Researcher: A phenylalanine sits in a loop of our target, acylphosphatase from jawed vertebrates, close to several positively charged side chains.

The target sequence is: MKAKTALFQTLFLYLLLLKATTMSEELLSVDYEVYGKVQGVFFRKYTQSEGKKLGLVGWVQNTPAGTVQGQLQGPASKVKQMQEWLRTTGSPQSRIIKAEFNNEKTIENLDFKDFKVAR

The starting nanobody is: QVQLQESGGGLVQAGGSLRLSCAASGQTSSIYDMGWFRQAPGKEREFVALIVLRDGSTYYADSVQGRFTISRDNAETTVYLQMNSLKPEDTAVYYCAAAKEPSDGDPDDYDYWGQGTQVTVSS

How do they meet?

Modeller: All structures and binding effects here are computed, with none measured. Numbering is sequential along each chain, without an antibody scheme.

That phenylalanine is target Phe42, and the binder's Phe47, Leu50, Tyr59 and Asp104 gather around it. In the binder's CDR3 loop, Asp104 forms a salt bridge with target Arg44, Asp106 with target Arg119, and Asp109 with both. This design is our first template, the running best on which swaps are made.

Researcher: Assume Gly105Glu and Asp108Ser are introduced. Is binding predicted to drop?

Modeller: Yes, it's predicted to drop. In CDR3, Gly105 grazes target Phe42 and Lys45, and Asp108 grazes target Arg119. The mutant cannot be placed reliably, and such faint contacts don't explain the loss.

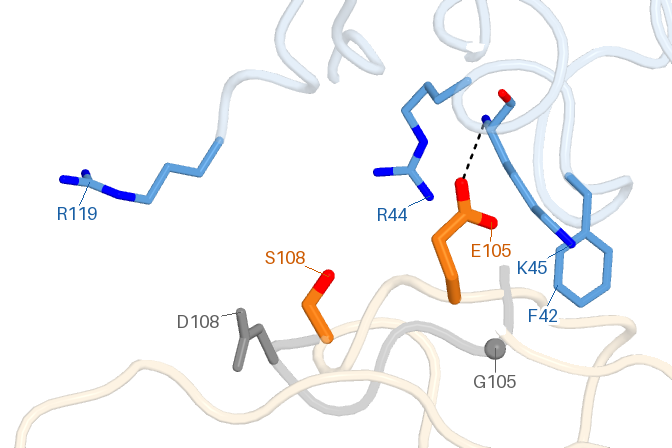
Gly105Glu and Asp108Ser, with old side chains in gray, new ones in orange, and target Phe42, Arg44, Lys45 and Arg119 in blue. Dashes in these pictures mark polar contacts in a single prediction; the text counts only contacts that most of the models share.

Researcher: Characterise the effect of Gly105Ile with Asp109Ala.

Modeller: Very unfavourable: predicted binding suffers badly, and the docking is uncertain. Alanine cannot keep Asp109's bridges to the target arginines, while isoleucine may restrict a loop that glycine leaves flexible. Either could contribute.

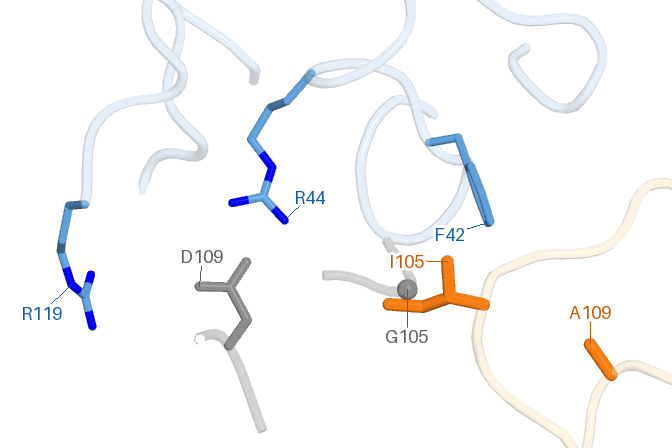
Gly105Ile and Asp109Ala, with target Phe42, Arg44 and Arg119.

Researcher: Does binding get worse or better with Leu50Phe, Asp55Pro and Asp104Asn?

Modeller: Far worse, by prediction, with no dependable pose. In CDR2, Leu50 rests against target Phe42 and Asp55 skims target Lys37. Asp104 hydrogen-bonds to the backbone of target Phe42 besides bridging to Arg44. Asparagine keeps its shape without its charge, a plausible cost, though the bulkier ring or rigid proline could also hurt.

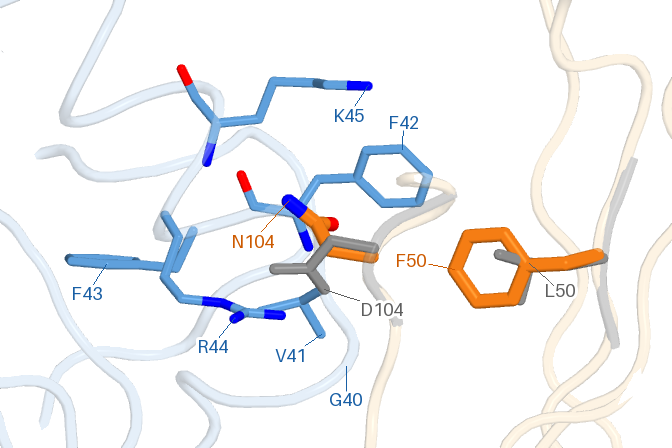
Asp104Asn and Leu50Phe, overlaid on the template's pose near target Phe42 and Arg44.

Researcher: Choose one label for Asp55Glu with Tyr59Gln: beneficial, detrimental, or neutral.

Modeller: Detrimental, as modelled. Tyr59 in CDR2 lies against target Val41, Phe42 and Gln93, hydrogen-bonding to that glutamine and the target's Gly40 backbone. Its replacement offers polar groups but no broad ring, so lost packing seems plausible. The new contacts are uncertain, and Asp55Glu may share the blame.

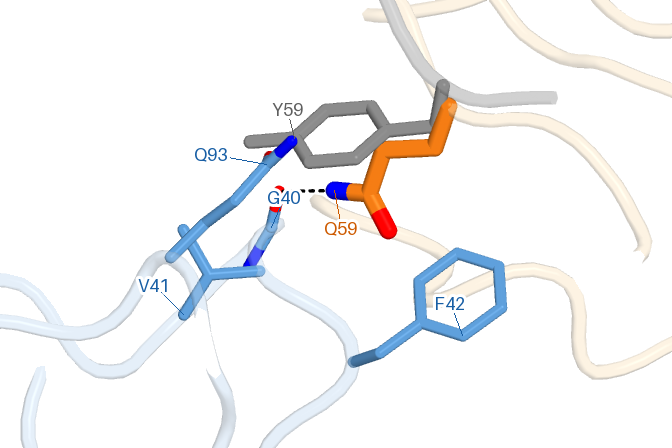
Tyr59Gln, with target Gly40, Val41, Phe42 and Gln93.

Researcher: Assume Ser103Glu alone. Is binding predicted to drop?

Modeller: Yes, it's predicted to drop steeply. Ser103 in CDR3 only brushes target Arg44. Glutamate might seem a natural partner for arginine, yet no trustworthy complex emerges. Perhaps the longer side chain doesn't fit, or disturbs an already acidic loop.

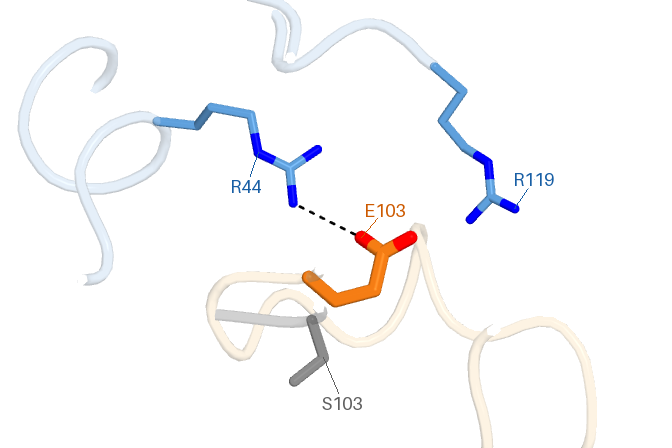
Ser103Glu, with target Arg44 and Arg119.

Researcher: Characterise Tyr32Glu, Tyr59Asn and Asp108Asn together.

Modeller: Unfavourable: computed binding suffers, with no settled pose. Tyr32 in CDR1 is only lightly in touch with target Gln39 and Gly40, as Asp108 is with target Arg119. Tyr59 has the most to lose, and asparagine cannot cover the same surface, but its share isn't isolated.

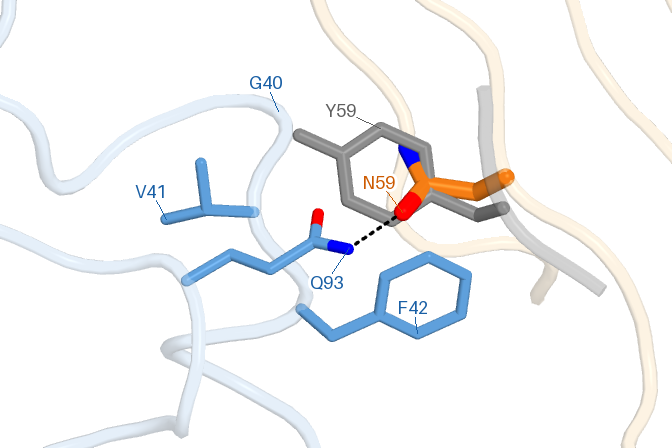
Tyr59Asn, with target Gly40, Val41, Phe42 and Gln93.

Researcher: Is binding worse or better with Val52Gln, Gly105Phe and Asp108Leu?

Modeller: Worse, the prediction says. Val52 in CDR2 just reaches target Gly40, and the other two positions are similarly peripheral. Added bulk might crowd the interface, but without a reliable structure the cause stays open.

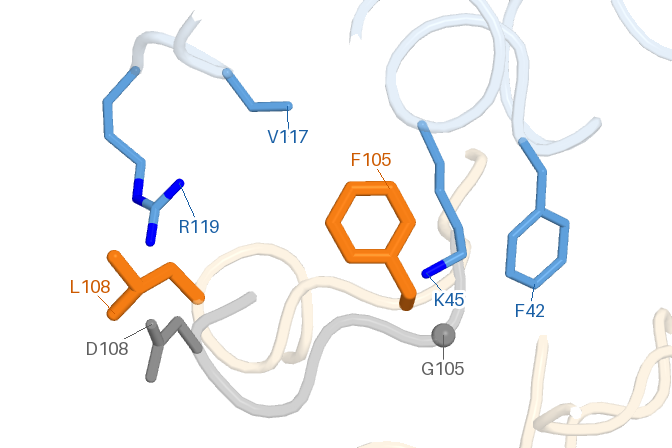
Gly105Phe and Asp108Leu, with target Phe42, Lys45, Val117 and Arg119.

Researcher: Which label fits Leu50Ile, Asp104Lys and Asp109Gly?

Modeller: Strongly detrimental in the prediction, and the placement is unresolved. Isoleucine keeps a hydrophobic partner for target Phe42, but both acids that pair with target Arg44 disappear. Lysine could also repel that arginine.

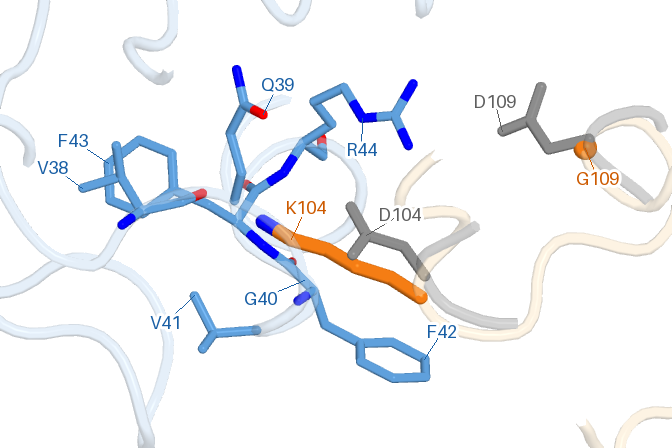
Asp104Lys and Asp109Gly, overlaid on the template's pose near target Phe42 and Arg44.

Researcher: Suppose Tyr32Leu, Asp104Ile and Asp109Trp go in. Is binding expected to drop?

Modeller: Yes, a large drop is expected, with no credible pose. The same salt bridges go, and isoleucine's side chain cannot hydrogen-bond to the target backbone. Suspicion gathers on losing Asp104, though other swaps again accompany it.

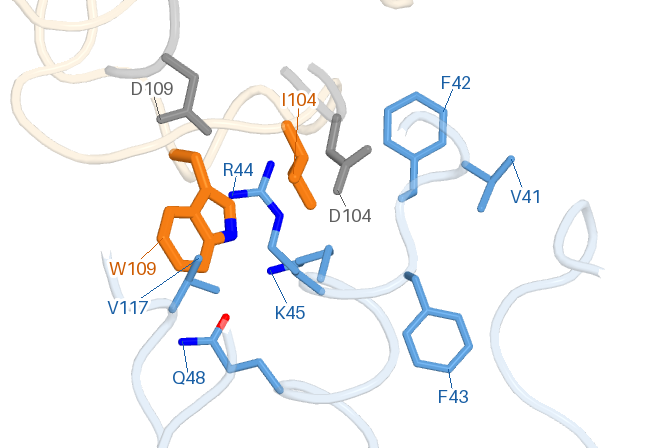
Asp104Ile and Asp109Trp, with target Phe42, Arg44, Lys45 and Val117.

Researcher: Characterise the effect of Asp109Phe.

Modeller: Very favourable: predicted binding improves greatly, and this becomes the template. Position 109 trades its bridges to target Arg44 and Arg119 for packing against target Val117 and Arg119. Binder Asp108 also gains a backbone hydrogen bond to target Arg119. Meanwhile, binder Asp106 loses its salt bridge, Tyr59 its packing with target Val41, and Pro102 its packing with target Gln39.

Valine is hydrophobic, and arginine offers a hydrocarbon stem and flat head, so this patch apparently suits a nonpolar ring better than an opposite charge.

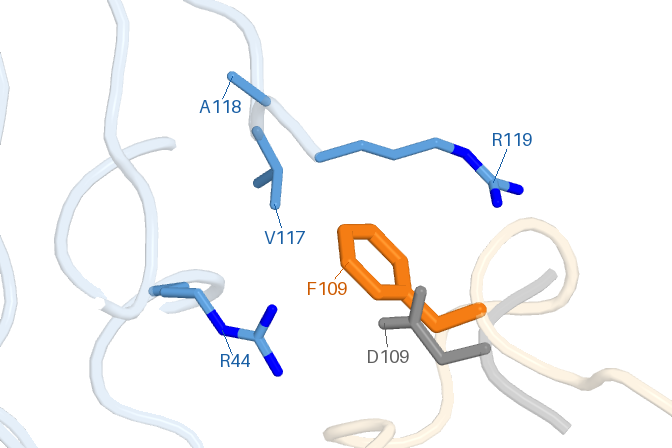
Asp109Phe, with target Arg44, Val117, Ala118 and Arg119.

Researcher: Does binding get worse or better with Leu50Ile and Ser103Gly?

Modeller: Better, as predicted here, and both swaps join the template. Ile50 still rests on target Phe42, and Gly103 still only brushes target Arg44. The gains lie elsewhere: the binder's framework Phe47 meets target Lys45, and Tyr59 recovers target Val41. Different branching or a freer loop may help the surfaces settle together; neither swap is isolated.

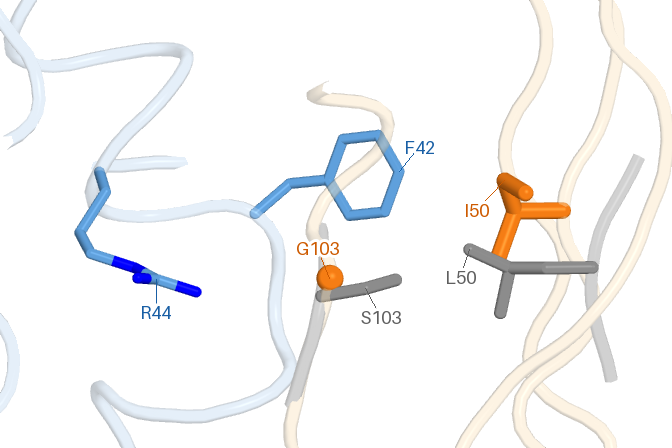
Leu50Ile and Ser103Gly, with target Phe42 and Arg44.

Researcher: Choose a label for Tyr32Ile, Gly105Met and Phe109His.

Modeller: Severely detrimental, as computed. In this template Tyr32 lies against target Gly40, while Phe109 covers target Val117 and Arg119. Isoleucine lacks a ring, histidine is smaller and more polar than phenylalanine, and methionine adds bulk. With the new arrangement uncertain, any of these could matter.

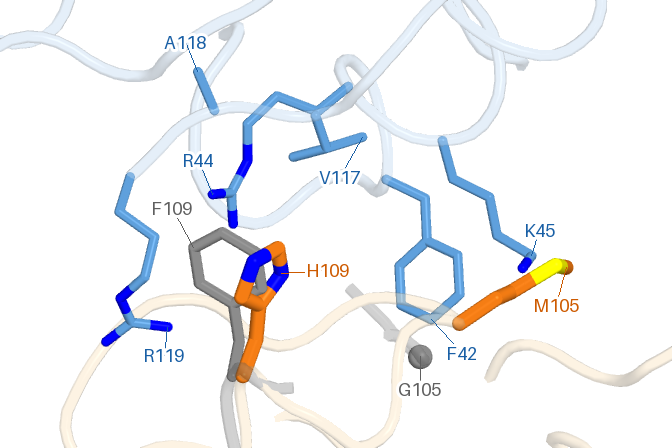
Phe109His and Gly105Met, overlaid on the template's pose near target Phe42, Val117 and Arg119.

Researcher: Assume Tyr32Glu, Ala99Asn and Asp106Pro. Is binding predicted to fall?

Modeller: Yes, it's predicted to fall sharply, leaving no convincing pose. Glutamate removes the ring beside target Gly40. In CDR3, Ala99 has no steady target contact and Asp106 merely skims target Val117, so any harm from those swaps may come through loop shape.

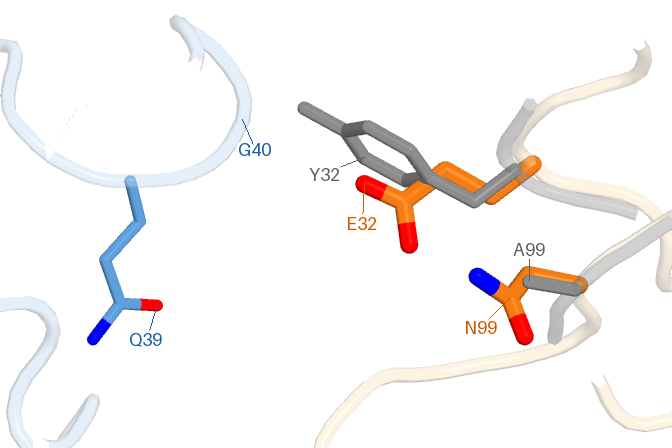
Tyr32Glu and Ala99Asn, overlaid on the template's pose near target Gln39 and Gly40.

Researcher: How would you characterise Phe109Arg?

Modeller: Very unfavourable: modelled binding suffers heavily. The ring's packing with target Val117 and Arg119 is lost. The new arginine hydrogen-bonds to the backbone of target Ala118, but brings positive charge close to target Arg44 and Arg119. Repulsion and lost packing probably outweigh that bond.

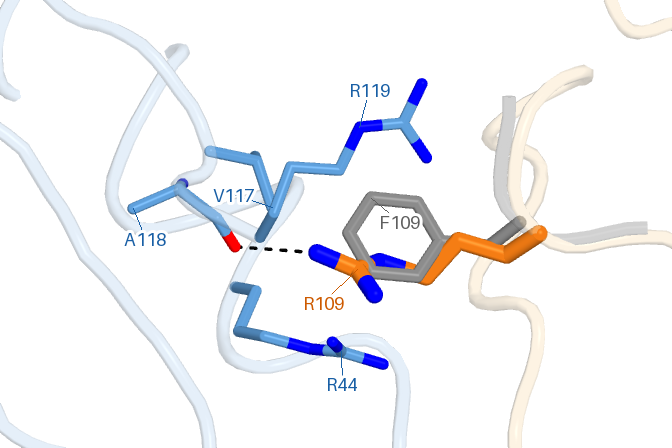
Phe109Arg, with target Arg44, Val117, Ala118 and Arg119.

Researcher: Is binding worse or better with Tyr32Gln and Asp104Phe?

Modeller: Much worse, by prediction, and the mutant's position is unclear. Phenylalanine cannot reproduce Asp104's hydrogen bond to target Phe42 or its bridge to target Arg44. The exchange that helps at binder position 109 may not suit this polar spot, although losing Tyr32's ring against target Gly40 confounds the comparison.

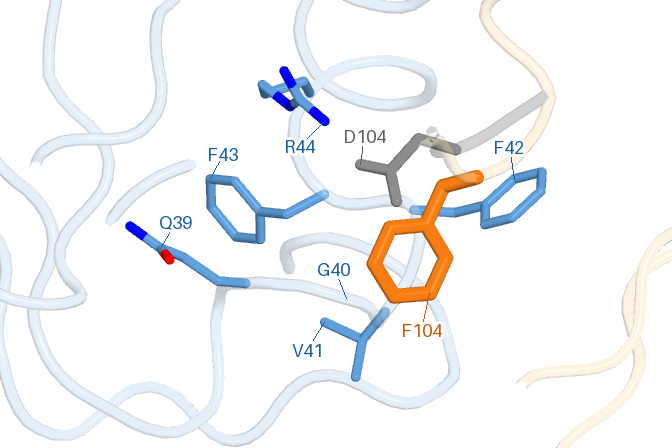
Asp104Phe, overlaid on the template's pose near target Gly40, Phe42 and Arg44.

Researcher: Give one label for Asp55Thr, Tyr59Glu and Gly103Gln.

Modeller: Highly detrimental in the model, with no reliable docking. The mutant removes an acid near target Lys37, gives up the ring against target Val41, Phe42 and Gln93, and adds bulk near target Arg44. That last change echoes Ser103Glu, hinting that size matters there without proving it.

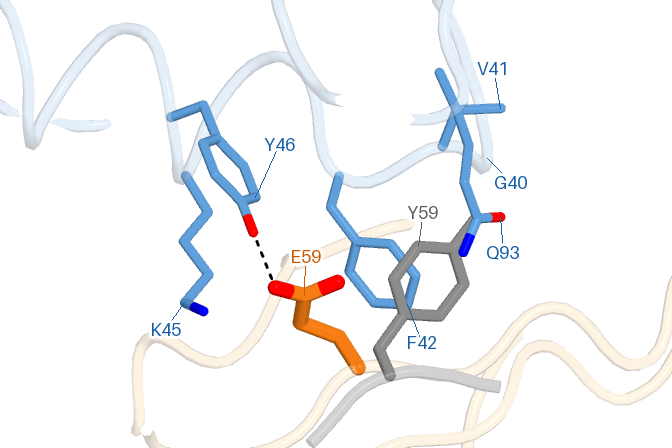
Tyr59Glu, with target Val41, Phe42, Lys45 and Gln93.

Researcher: Suppose Ile50Leu, Ser57Ile and Phe109Asp are introduced. Is binding predicted to drop?

Modeller: Yes, it's predicted to drop a long way. Asp109 regains its bridges to both target arginines at the expense of the ring's packing. Leu50 still meets target Phe42, and CDR2 position 57 still grazes target Gln93. Binder Gly103 gains a backbone hydrogen bond to target Arg44, but Phe47 loses its packing with target Lys45, and Tyr59 its hydrogen bond to target Gln93. This fits a preference for phenylalanine at 109, though all three swaps may contribute.

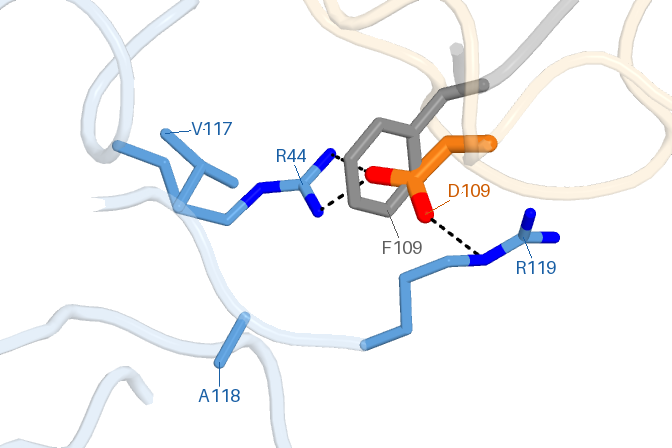
Phe109Asp, with target Arg44, Val117, Ala118 and Arg119.

Researcher: Characterise Tyr32Phe, Ser57Gly and Asp108Tyr.

Modeller: Favourable: predicted binding improves, and all three are kept. Phe32 stays against target Gly40, suggesting the hydroxyl is dispensable, and Gly57 remains marginal to target Gln93. Tyr108 lies against target Arg119, replacing a backbone hydrogen bond, while binder Asp55 gains a salt bridge to target Lys37. Another ring on that arginine plausibly helps, but the credit belongs to the set.

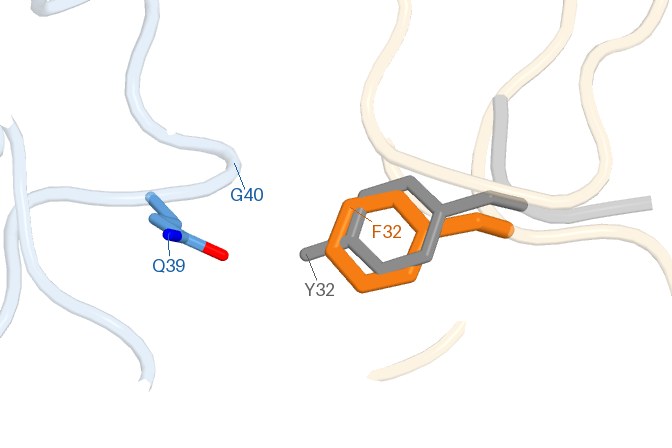
Tyr32Phe, with target Gln39 and Gly40.

Researcher: Which design is best overall?

Modeller: That mutant, which carries Tyr32Phe, Leu50Ile, Ser57Gly, Ser103Gly, Asp108Tyr and Asp109Phe. It is predicted to bind far better than the start, with a confidently modelled interface.

Its sequence is: QVQLQESGGGLVQAGGSLRLSCAASGQTSSIFDMGWFRQAPGKEREFVAIIVLRDGGTYYADSVQGRFTISRDNAETTVYLQMNSLKPEDTAVYYCAAAKEPGDGDPYFYDYWGQGTQVTVSS

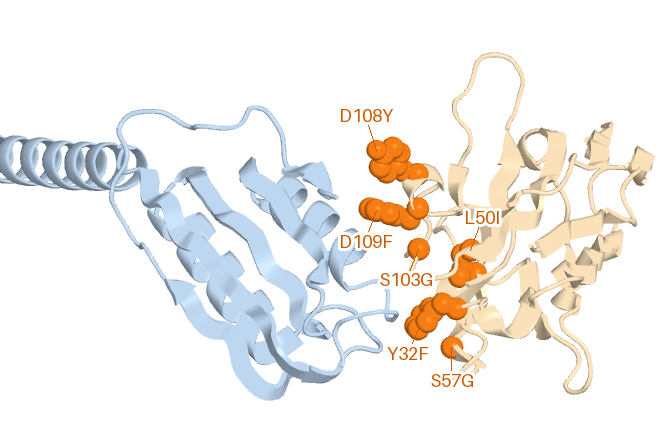
The whole final complex, with the target pale blue, the binder pale orange, and side chains that differ from the start as orange spheres.

Researcher: What does this target want from a binder?

Modeller: The predictions favour hydrophobic packing around target Phe42, supplied by binder Phe47, Ile50 and Tyr59, with that tyrosine also hydrogen-bonding to target Gln93. They most clearly favour binder Phe109 against target Val117 and Arg119. Rings at binder positions 108 and 32 fit too, though that evidence comes from combined swaps.

The favoured design keeps acids at particular spots: Asp104 for target Arg44 and the Phe42 backbone, and Asp55 for target Lys37. Binder Thr58 and Pro102 add backbone hydrogen bonds to target Gln93 and Arg44, respectively.

The predictions argue against arginine at binder position 109 and long side chains at 103. Less directly, they discourage replacing binder Tyr59, Asp104 or Gly105. Avoid assuming that every target arginine needs an acid: at target Arg119, the predicted preference is for aromatic packing.